Mutations in a minibinder against a DUF2442 domain-containing protein

The target was a DUF2442 domain-containing protein from Pseudomonadota, or possibly one domain of it.

Target sequence: MKIVKKHRWRKATDINREYAFFELIDGETPIFDIGFTDEGVLEVSFNPNIDGMVIAWDQLLLMLNEGKSLAEGDR

Starting binder: SNYSYTIPIRTKDPRLKEILEEISSKMEKVQEKPLDEFDEELFNEMFSLIEELINYADENGMGEAGPFIKNILKMVKELKEERKEAQ

The predicted pose of the binder on its target:
Amino acid sequence: MKIVKKHRWRKATDINREYAFFELIDGETPIFDIGFTDEGVLEVSFNPNIDGMVIAWDQLLLMLNEGKSLAEGDR
Amino acid sequence: SNYSYTIPIRTKDPRLKEILEEISSKMEKVQEKPLDEFDEELFNEMFSLIEELINYADENGMGEAGPFIKNILKMVKELKEERKEAQ
Repeated sequence: MKIVKKHRWRKATDINREYAFFELIDGETPIFDIGFTDEGVLEVSFNPNIDGMVIAWDQLLLMLNEGKSLAEGDR
Repeated sequence: SNYSYTIPIRTKDPRLKEILEEISSKMEKVQEKPLDEFDEELFNEMFSLIEELINYADENGMGEAGPFIKNILKMVKELKEERKEAQ
């Protein structure tokens, strides 16, 4: 069972996307990213390569709120 | 800042990839340095590469890359300002 202990954010770009997005990183591992689609919808995309990651409920809510704030601030 | 910066290289165009790899490498160099170290020449090199990127995209009709290039420019400017403020 893995726990996300020290997270950091990484702002990223993609040639196929209008808006930059924000990746949640645990160590060197991207866990999920948060950003607006070209249509203006805020989405969370989970890394399909995650193996056995477990996140405490309150920590997940905190991370999601942080990512939402970063994405909204960057628009 | 509350985040670092990255430019994932997801294009198959060889010239575009080459320019983006150079920008990405220089951004990594800046972010690996102590916050109080400011290398203005490295930023000037990145801005020159961004201009080259704009010219290449324009010459090849890559209008859809506009927002992407704008985001790269914004990221480099943000990073530069963060380093200057740490002086």

All structures and changes in binding described here were computed predictions, not measurements.

Design 1. The mutation M75I was predicted to be very harmful. In the starting binder, Met75 lay in the third helix and rested against the target's Lys11 and Thr13, both in a strand. With isoleucine there, the binder could no longer be placed on the target with confidence. Methionine is long and flexible, whereas isoleucine branches close to the backbone, so the new side chain may have lacked the reach or shape to lie across that strand. The starting binder remained the running best.

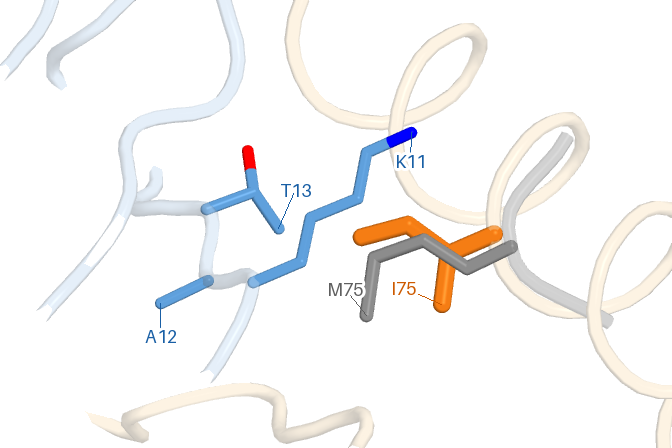
M75I beside target Lys11, Ala12 and Thr13, with the old side chain in gray, the new one in orange and the target's residues in blue. Here and below, any dashes link polar atoms that lie close in one sampled model; the text goes by what most predictions agree on, which may be fewer bonds.

Design 2. S4Y, in the binder's first strand, was predicted to be damaging. Ser4 had formed backbone hydrogen bonds with target Trp9 and Lys11, and a further hydrogen bond to target Arg8. Tyrosine kept the backbone pairing but exchanged the bond to Arg8 for packing against target Arg8, Trp9 and Arg10. New contacts also appeared at binder Tyr3, Pro8 and Asn71, yet they did not compensate. The bulky ring may have suited the paired strands poorly, and the mutation was dropped.

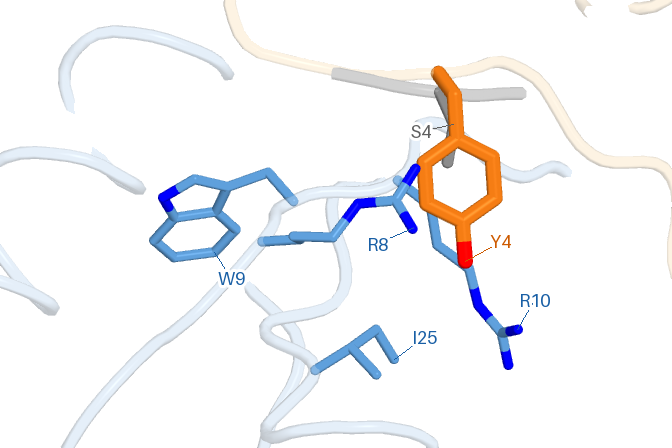
S4Y with target Arg8, Trp9, Arg10 and Ile25.

Design 3. R15K was predicted to be harmless. This position in the binder's first helix made no lasting contact with the target as either arginine or lysine, and the exchange preserved its positive charge. The running best was unchanged.

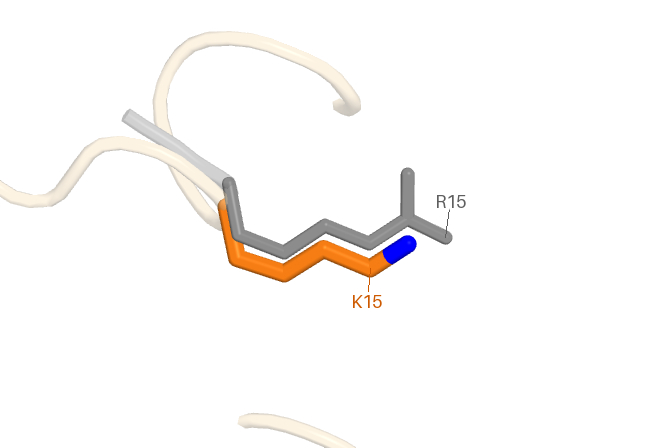
R15K, with no target residue near enough to be drawn.

Design 4. In a binder loop, R10H was predicted to be tolerated, with no real gain or loss. Binder Arg10 had formed a salt bridge with target Asp14, which the shorter, mostly uncharged histidine only grazed. The bridge therefore seemed to contribute little, as is common for ion pairs that compete with water. Arginine was retained.

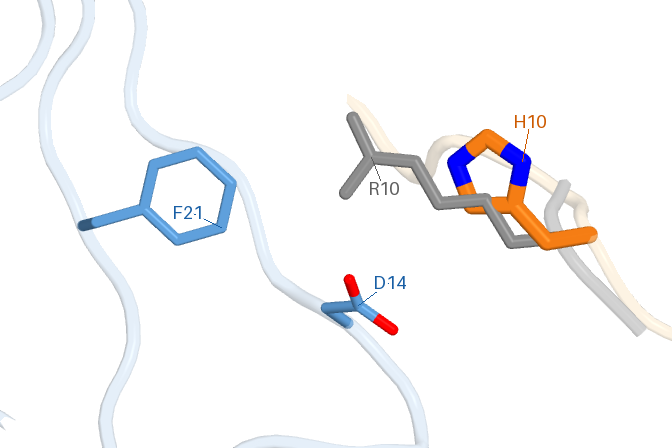
R10H near target Asp14 and Phe21.

Design 5. Together, I7T and M75Y were predicted to be severely damaging. Ile7, in the binder's strand, had made only glancing contact with target Thr13, while binder Met75 had covered target Lys11 and Thr13. The mutant gave no reliable bound arrangement and was discarded. A rigid aromatic ring may have fitted badly where methionine had lain, which would agree with design 1, but the effect of I7T could not be separated out.

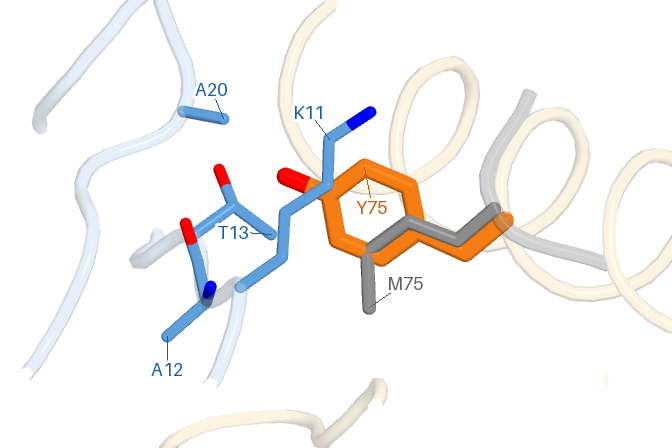
M75Y with target Lys11, Ala12, Thr13 and Ala20.

Design 6. The pair T6Q and M75Q was predicted to be very harmful. Binder Thr6 had lain against target Arg10 and Ala12 and paired through its backbone with target Lys11. After the mutations, the binder's placement was too uncertain for contacts to be assigned. Glutamine is about as long as methionine but ends in a polar amide, so position 75 may have needed nonpolar character as well as reach. T6Q could have shared the blame, and neither mutation was kept.

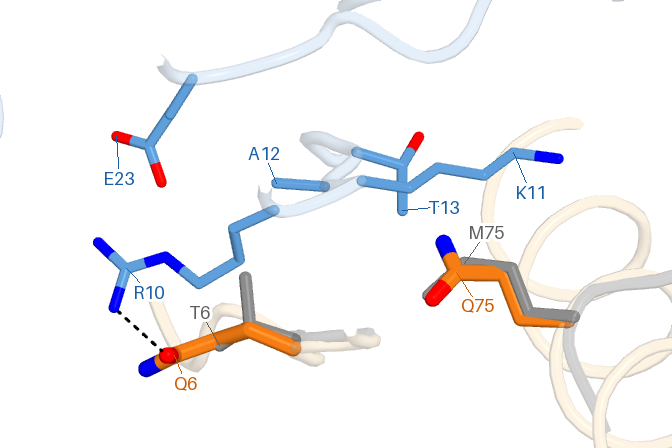
T6Q and M75Q with target Arg10, Lys11, Ala12, Thr13 and Glu23.

Design 7. Combining I7S with F68Q was predicted to be highly damaging. Phe68, in the binder's third helix, had spread its ring over target Thr13, Asp14 and Ile15, where the target's strand gave way to a loop, and binder Ile7 had brushed Thr13. No dependable complex emerged for the mutant. Both mutations replaced hydrophobic side chains with polar ones, plausibly weakening the binder's nonpolar face or its own packing, though neither was tested alone. The starting binder stayed the running best.

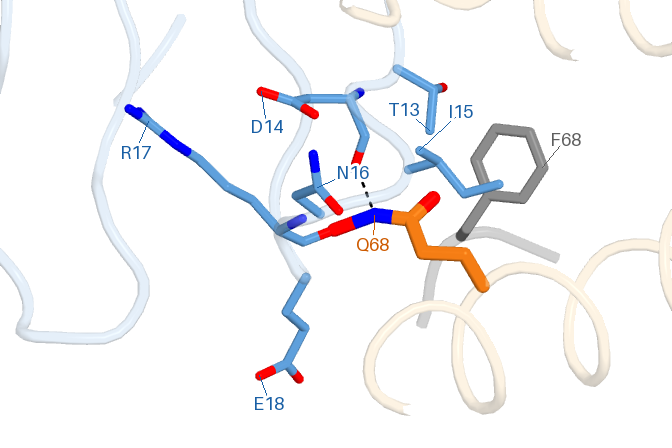
F68Q beside the target segment from Thr13 to Glu18.

Design 8. E64K was predicted to be helpful. The residue sat in the binder's third helix and only skimmed target Ile15, both as glutamate and as lysine, so direct contacts did not explain the gain. One possibility was electrostatic: the neighboring target loop carried Asp14 and Glu18, and might have favored a positive charge nearby over a negative one. This design became the running best, and Lys64 was carried forward.

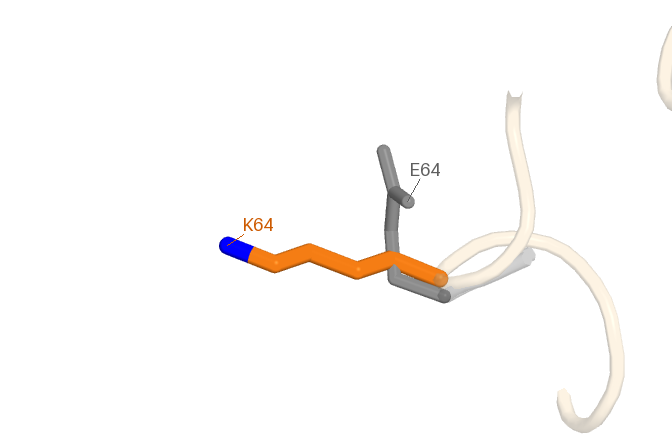
E64K, with no target residue close enough to appear.

Design 9. Introduced together, P8K and A65M were predicted to be strongly advantageous. In the running best, Pro8, in the loop after the binder's strand, had scarcely reached target Thr13. Lysine formed a backbone hydrogen bond with that residue, lay along target Ala12, Thr13, Asp14 and Phe21, and made a salt bridge with target Glu23, despite coming near the like charge of target Arg10. Proline has no backbone NH and restricts the chain, so its removal may have let the strand pairing extend. In keeping with this, binder Thr6 gained a backbone bond to target Thr13, and binder Arg10 settled against target Asp14. In the third helix, Met65 reached target Ile15, where alanine had made no stable contact. The richer contacts were at position 8, but the credit could not be divided. Both mutations joined Lys64 in the new running best.

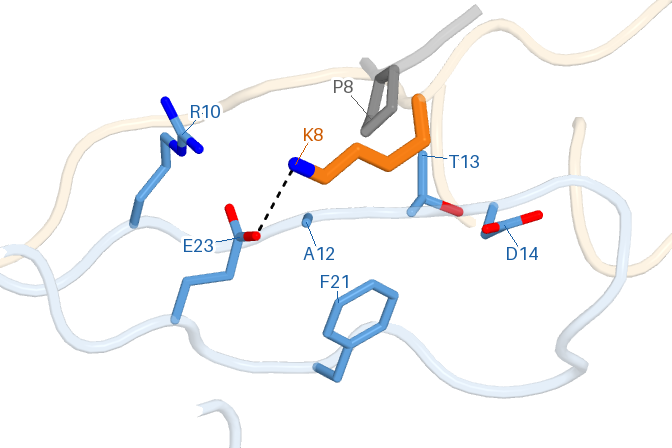
P8K among target Arg10, Ala12, Thr13, Asp14, Phe21 and Glu23.

Design 10. S4T with E51D was predicted to be harmless. Threonine preserved the backbone bonds from binder position 4 to target Trp9 and Lys11 but lost the hydrogen bond to target Arg8, while binder Asn71 picked up a contact with target Tyr19. Position 51, in the binder's second helix, had no persistent target contact with either acidic side chain. Neither mutation was adopted.

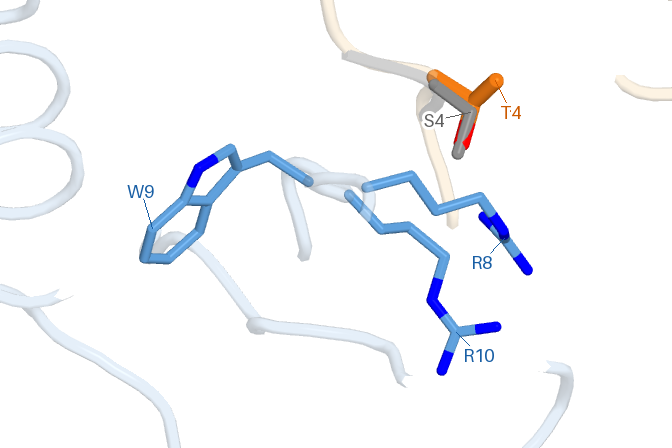
S4T with target Arg8, Trp9 and Arg10.

Design 11. The mutations T6V and K74D were predicted to be tolerated, leaving the design level with the running best. Valine, close to threonine in shape, kept the packing against target Arg10 and Ala12 and the backbone bonds to target Lys11 and Thr13, suggesting that the hydroxyl was dispensable. In the third helix, binder Lys74 had formed a salt bridge and a hydrogen bond with target Asp74 while sitting near target Lys11. Aspartate engaged neither, so lost attraction may have been offset by relieved repulsion. Elsewhere, binder Asn71 met target Thr13, and binder Ser4 lost its bond to target Arg8. The pair was not carried forward.

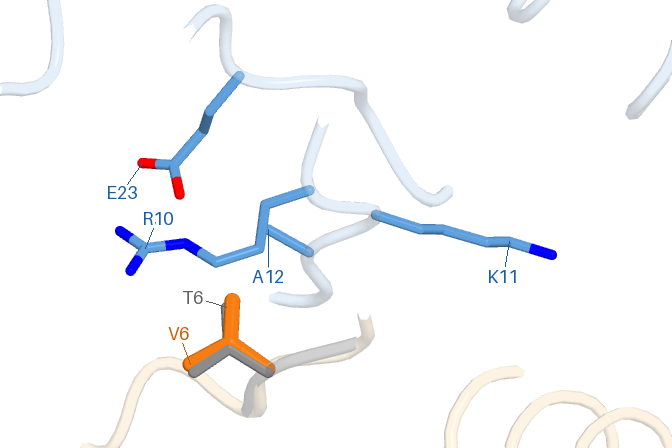
T6V with target Arg10, Lys11, Ala12 and Glu23.

Design 12. E78K was predicted to be harmful. Glu78, in the binder's third helix, had formed a salt bridge with target Lys11, although it also lay near the negative charge of target Asp74. Lysine held no regular contact with either, and added packing by binder Asn71 and Met75 did not make up the difference. The cost could have come from the missing bridge, from placing a positive charge near target Lys11, or from both. Glutamate stayed.

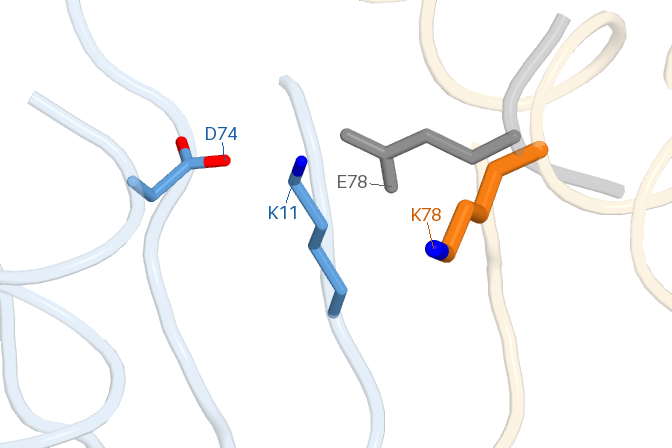
E78K with target Lys11 and Asp74.

Design 13. On its own, S4T was predicted to be neutral. As in design 10, the hydrogen bond to target Arg8 disappeared while the backbone pairing with target Trp9 and Lys11 survived. This suggested that the penalty for tyrosine in design 2 had come more from its bulk than from the loss of that bond. The running best kept serine.

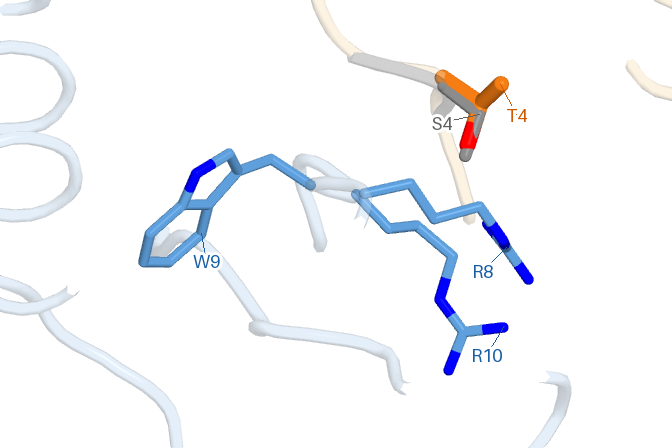
The single mutation S4T beside target Arg8, Trp9 and Arg10.

Design 14. Y3F, in the loop before the binder's strand, was predicted to be harmless. Phenylalanine nestled against target Trp9, Lys11, Phe22 and Leu70 just as tyrosine had, and binder Asn2 gained a backbone hydrogen bond with Trp9. This largely hydrophobic patch apparently made use of the ring and had little need for the hydroxyl. With no clear gain, tyrosine remained.

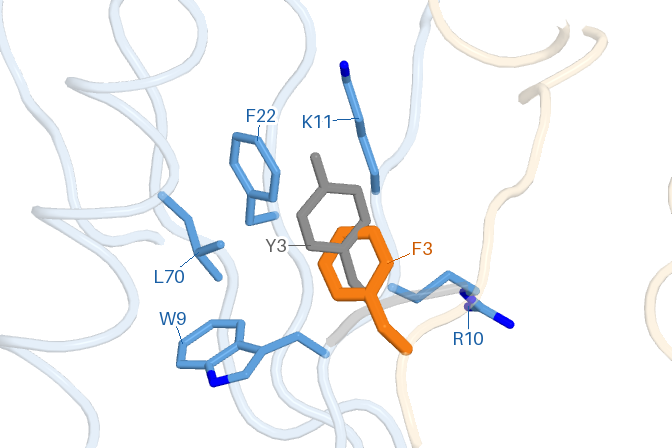
Y3F among target Trp9, Arg10, Lys11, Phe22 and Leu70.

Design 15. R10I was predicted to be tolerated. Isoleucine still leaned on target Asp14 but could not form arginine's salt bridge with it. Meanwhile, target Thr13 lost its packing with binder Ile7 and gained a contact with binder Asn71. As with histidine in design 4, the charge at this loop position appeared to be optional. The running best did not change.

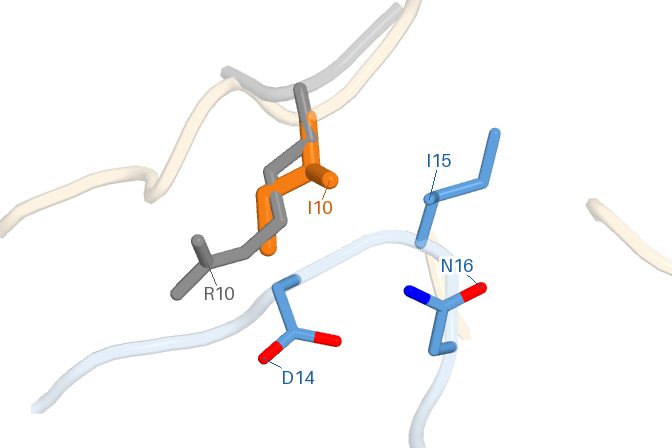
R10I near target Asp14, Ile15 and Asn16.

Design 16. The combination of T6M and K8H was predicted to be neutral. Methionine reproduced the packing and backbone bonds of binder Thr6. Histidine kept the backbone bond to target Thr13 and the contacts with target Asp14 and Phe21, but it no longer rested on target Ala12 and Thr13, and it met target Glu23 through a hydrogen bond instead of a salt bridge. Binder Met65 lost touch with target Ile15, while binder Asn71 gained contacts with target Thr13 and Tyr19. The result hinted that the backbone bond and shared contacts at position 8 mattered more than a full positive charge. Neither mutation was retained.

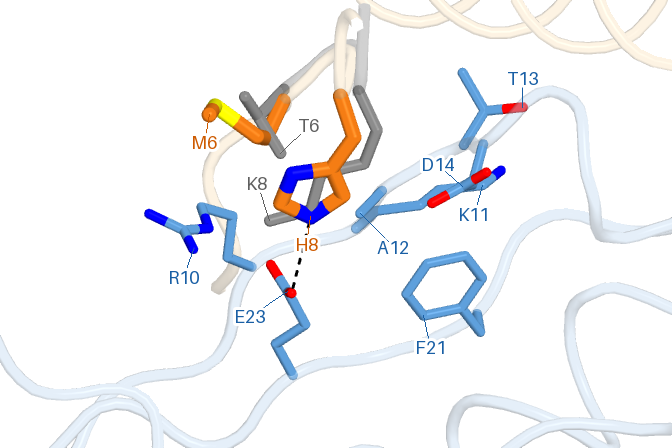
K8H and T6M with target Arg10 through Asp14, Phe21 and Glu23.

Design 17. M65I and E78S were jointly predicted to be harmless. Isoleucine maintained the hydrophobic contact between binder position 65 and target Ile15. Serine at binder position 78 gave up both the salt bridge with target Lys11 and the unfavorable proximity to target Asp74. Unless M65I concealed a loss, the bridge was dispensable, which pointed to the added positive charge as the likelier problem in design 12. The running best stood.

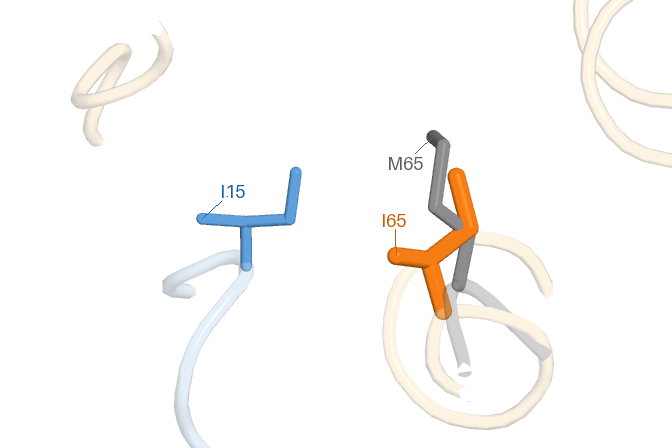
M65I beside target Ile15.

Design 18. I7V with F68M was predicted to be damaging. In the running best, binder Ile7 and Phe68 had both pressed against target Thr13. The shorter valine barely reached it, and methionine retained only the contacts with target Asp14 and Ile15. Both replacements were hydrophobic, so thinner packing around Thr13 was a plausible cause, although the share of each mutation was unknown. Both were set aside.

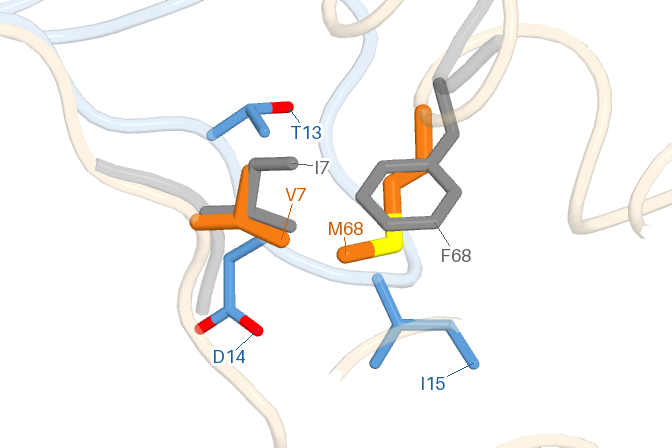
F68M and I7V with target Thr13, Asp14 and Ile15.

The best design overall was design 9, which carried E64K, P8K and A65M. It was predicted to bind far better than the starting binder, and its interface was modelled with confidence.

Final binder: SNYSYTIKIRTKDPRLKEILEEISSKMEKVQEKPLDEFDEELFNEMFSLIEELINYADENGMGKMGPFIKNILKMVKELKEERKEAQ

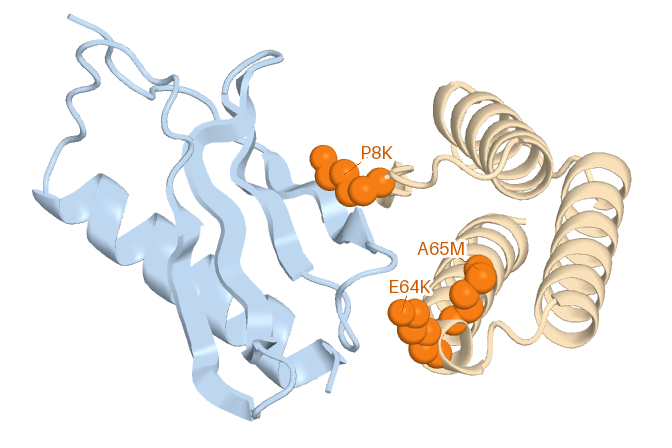
The whole final complex, with the target in pale blue, the binder in pale orange and the side chains that differ from the start as orange spheres.

The predictions favored a binder that paired its backbone with the target's strand at Trp9, Lys11 and Thr13, using binder positions 4, 6 and 8. Position 4 suited a small side chain, serine or threonine, whereas position 6 accepted threonine, valine or methionine. At position 8, lysine or histidine could continue the pairing and reach target Phe21 and Glu23. At the other end of the strand, either tyrosine or phenylalanine at binder position 3 covered the patch around target Trp9, Phe22 and Leu70.

On the binder's third helix, the predictions favored Met75 against target Lys11 and Thr13, and Phe68, together with the strand's Ile7, around target Thr13. They also favored lysine over glutamate at position 64 and accepted methionine or isoleucine at position 65, beside target Ile15. The salt bridges from binder positions 10, 74 and 78 appeared replaceable. The changes to avoid were a bulky ring at position 4, a positive charge at position 78, smaller or polar residues at positions 7 and 68 together, and replacement of Met75, which accompanied a large predicted loss every time it was tried.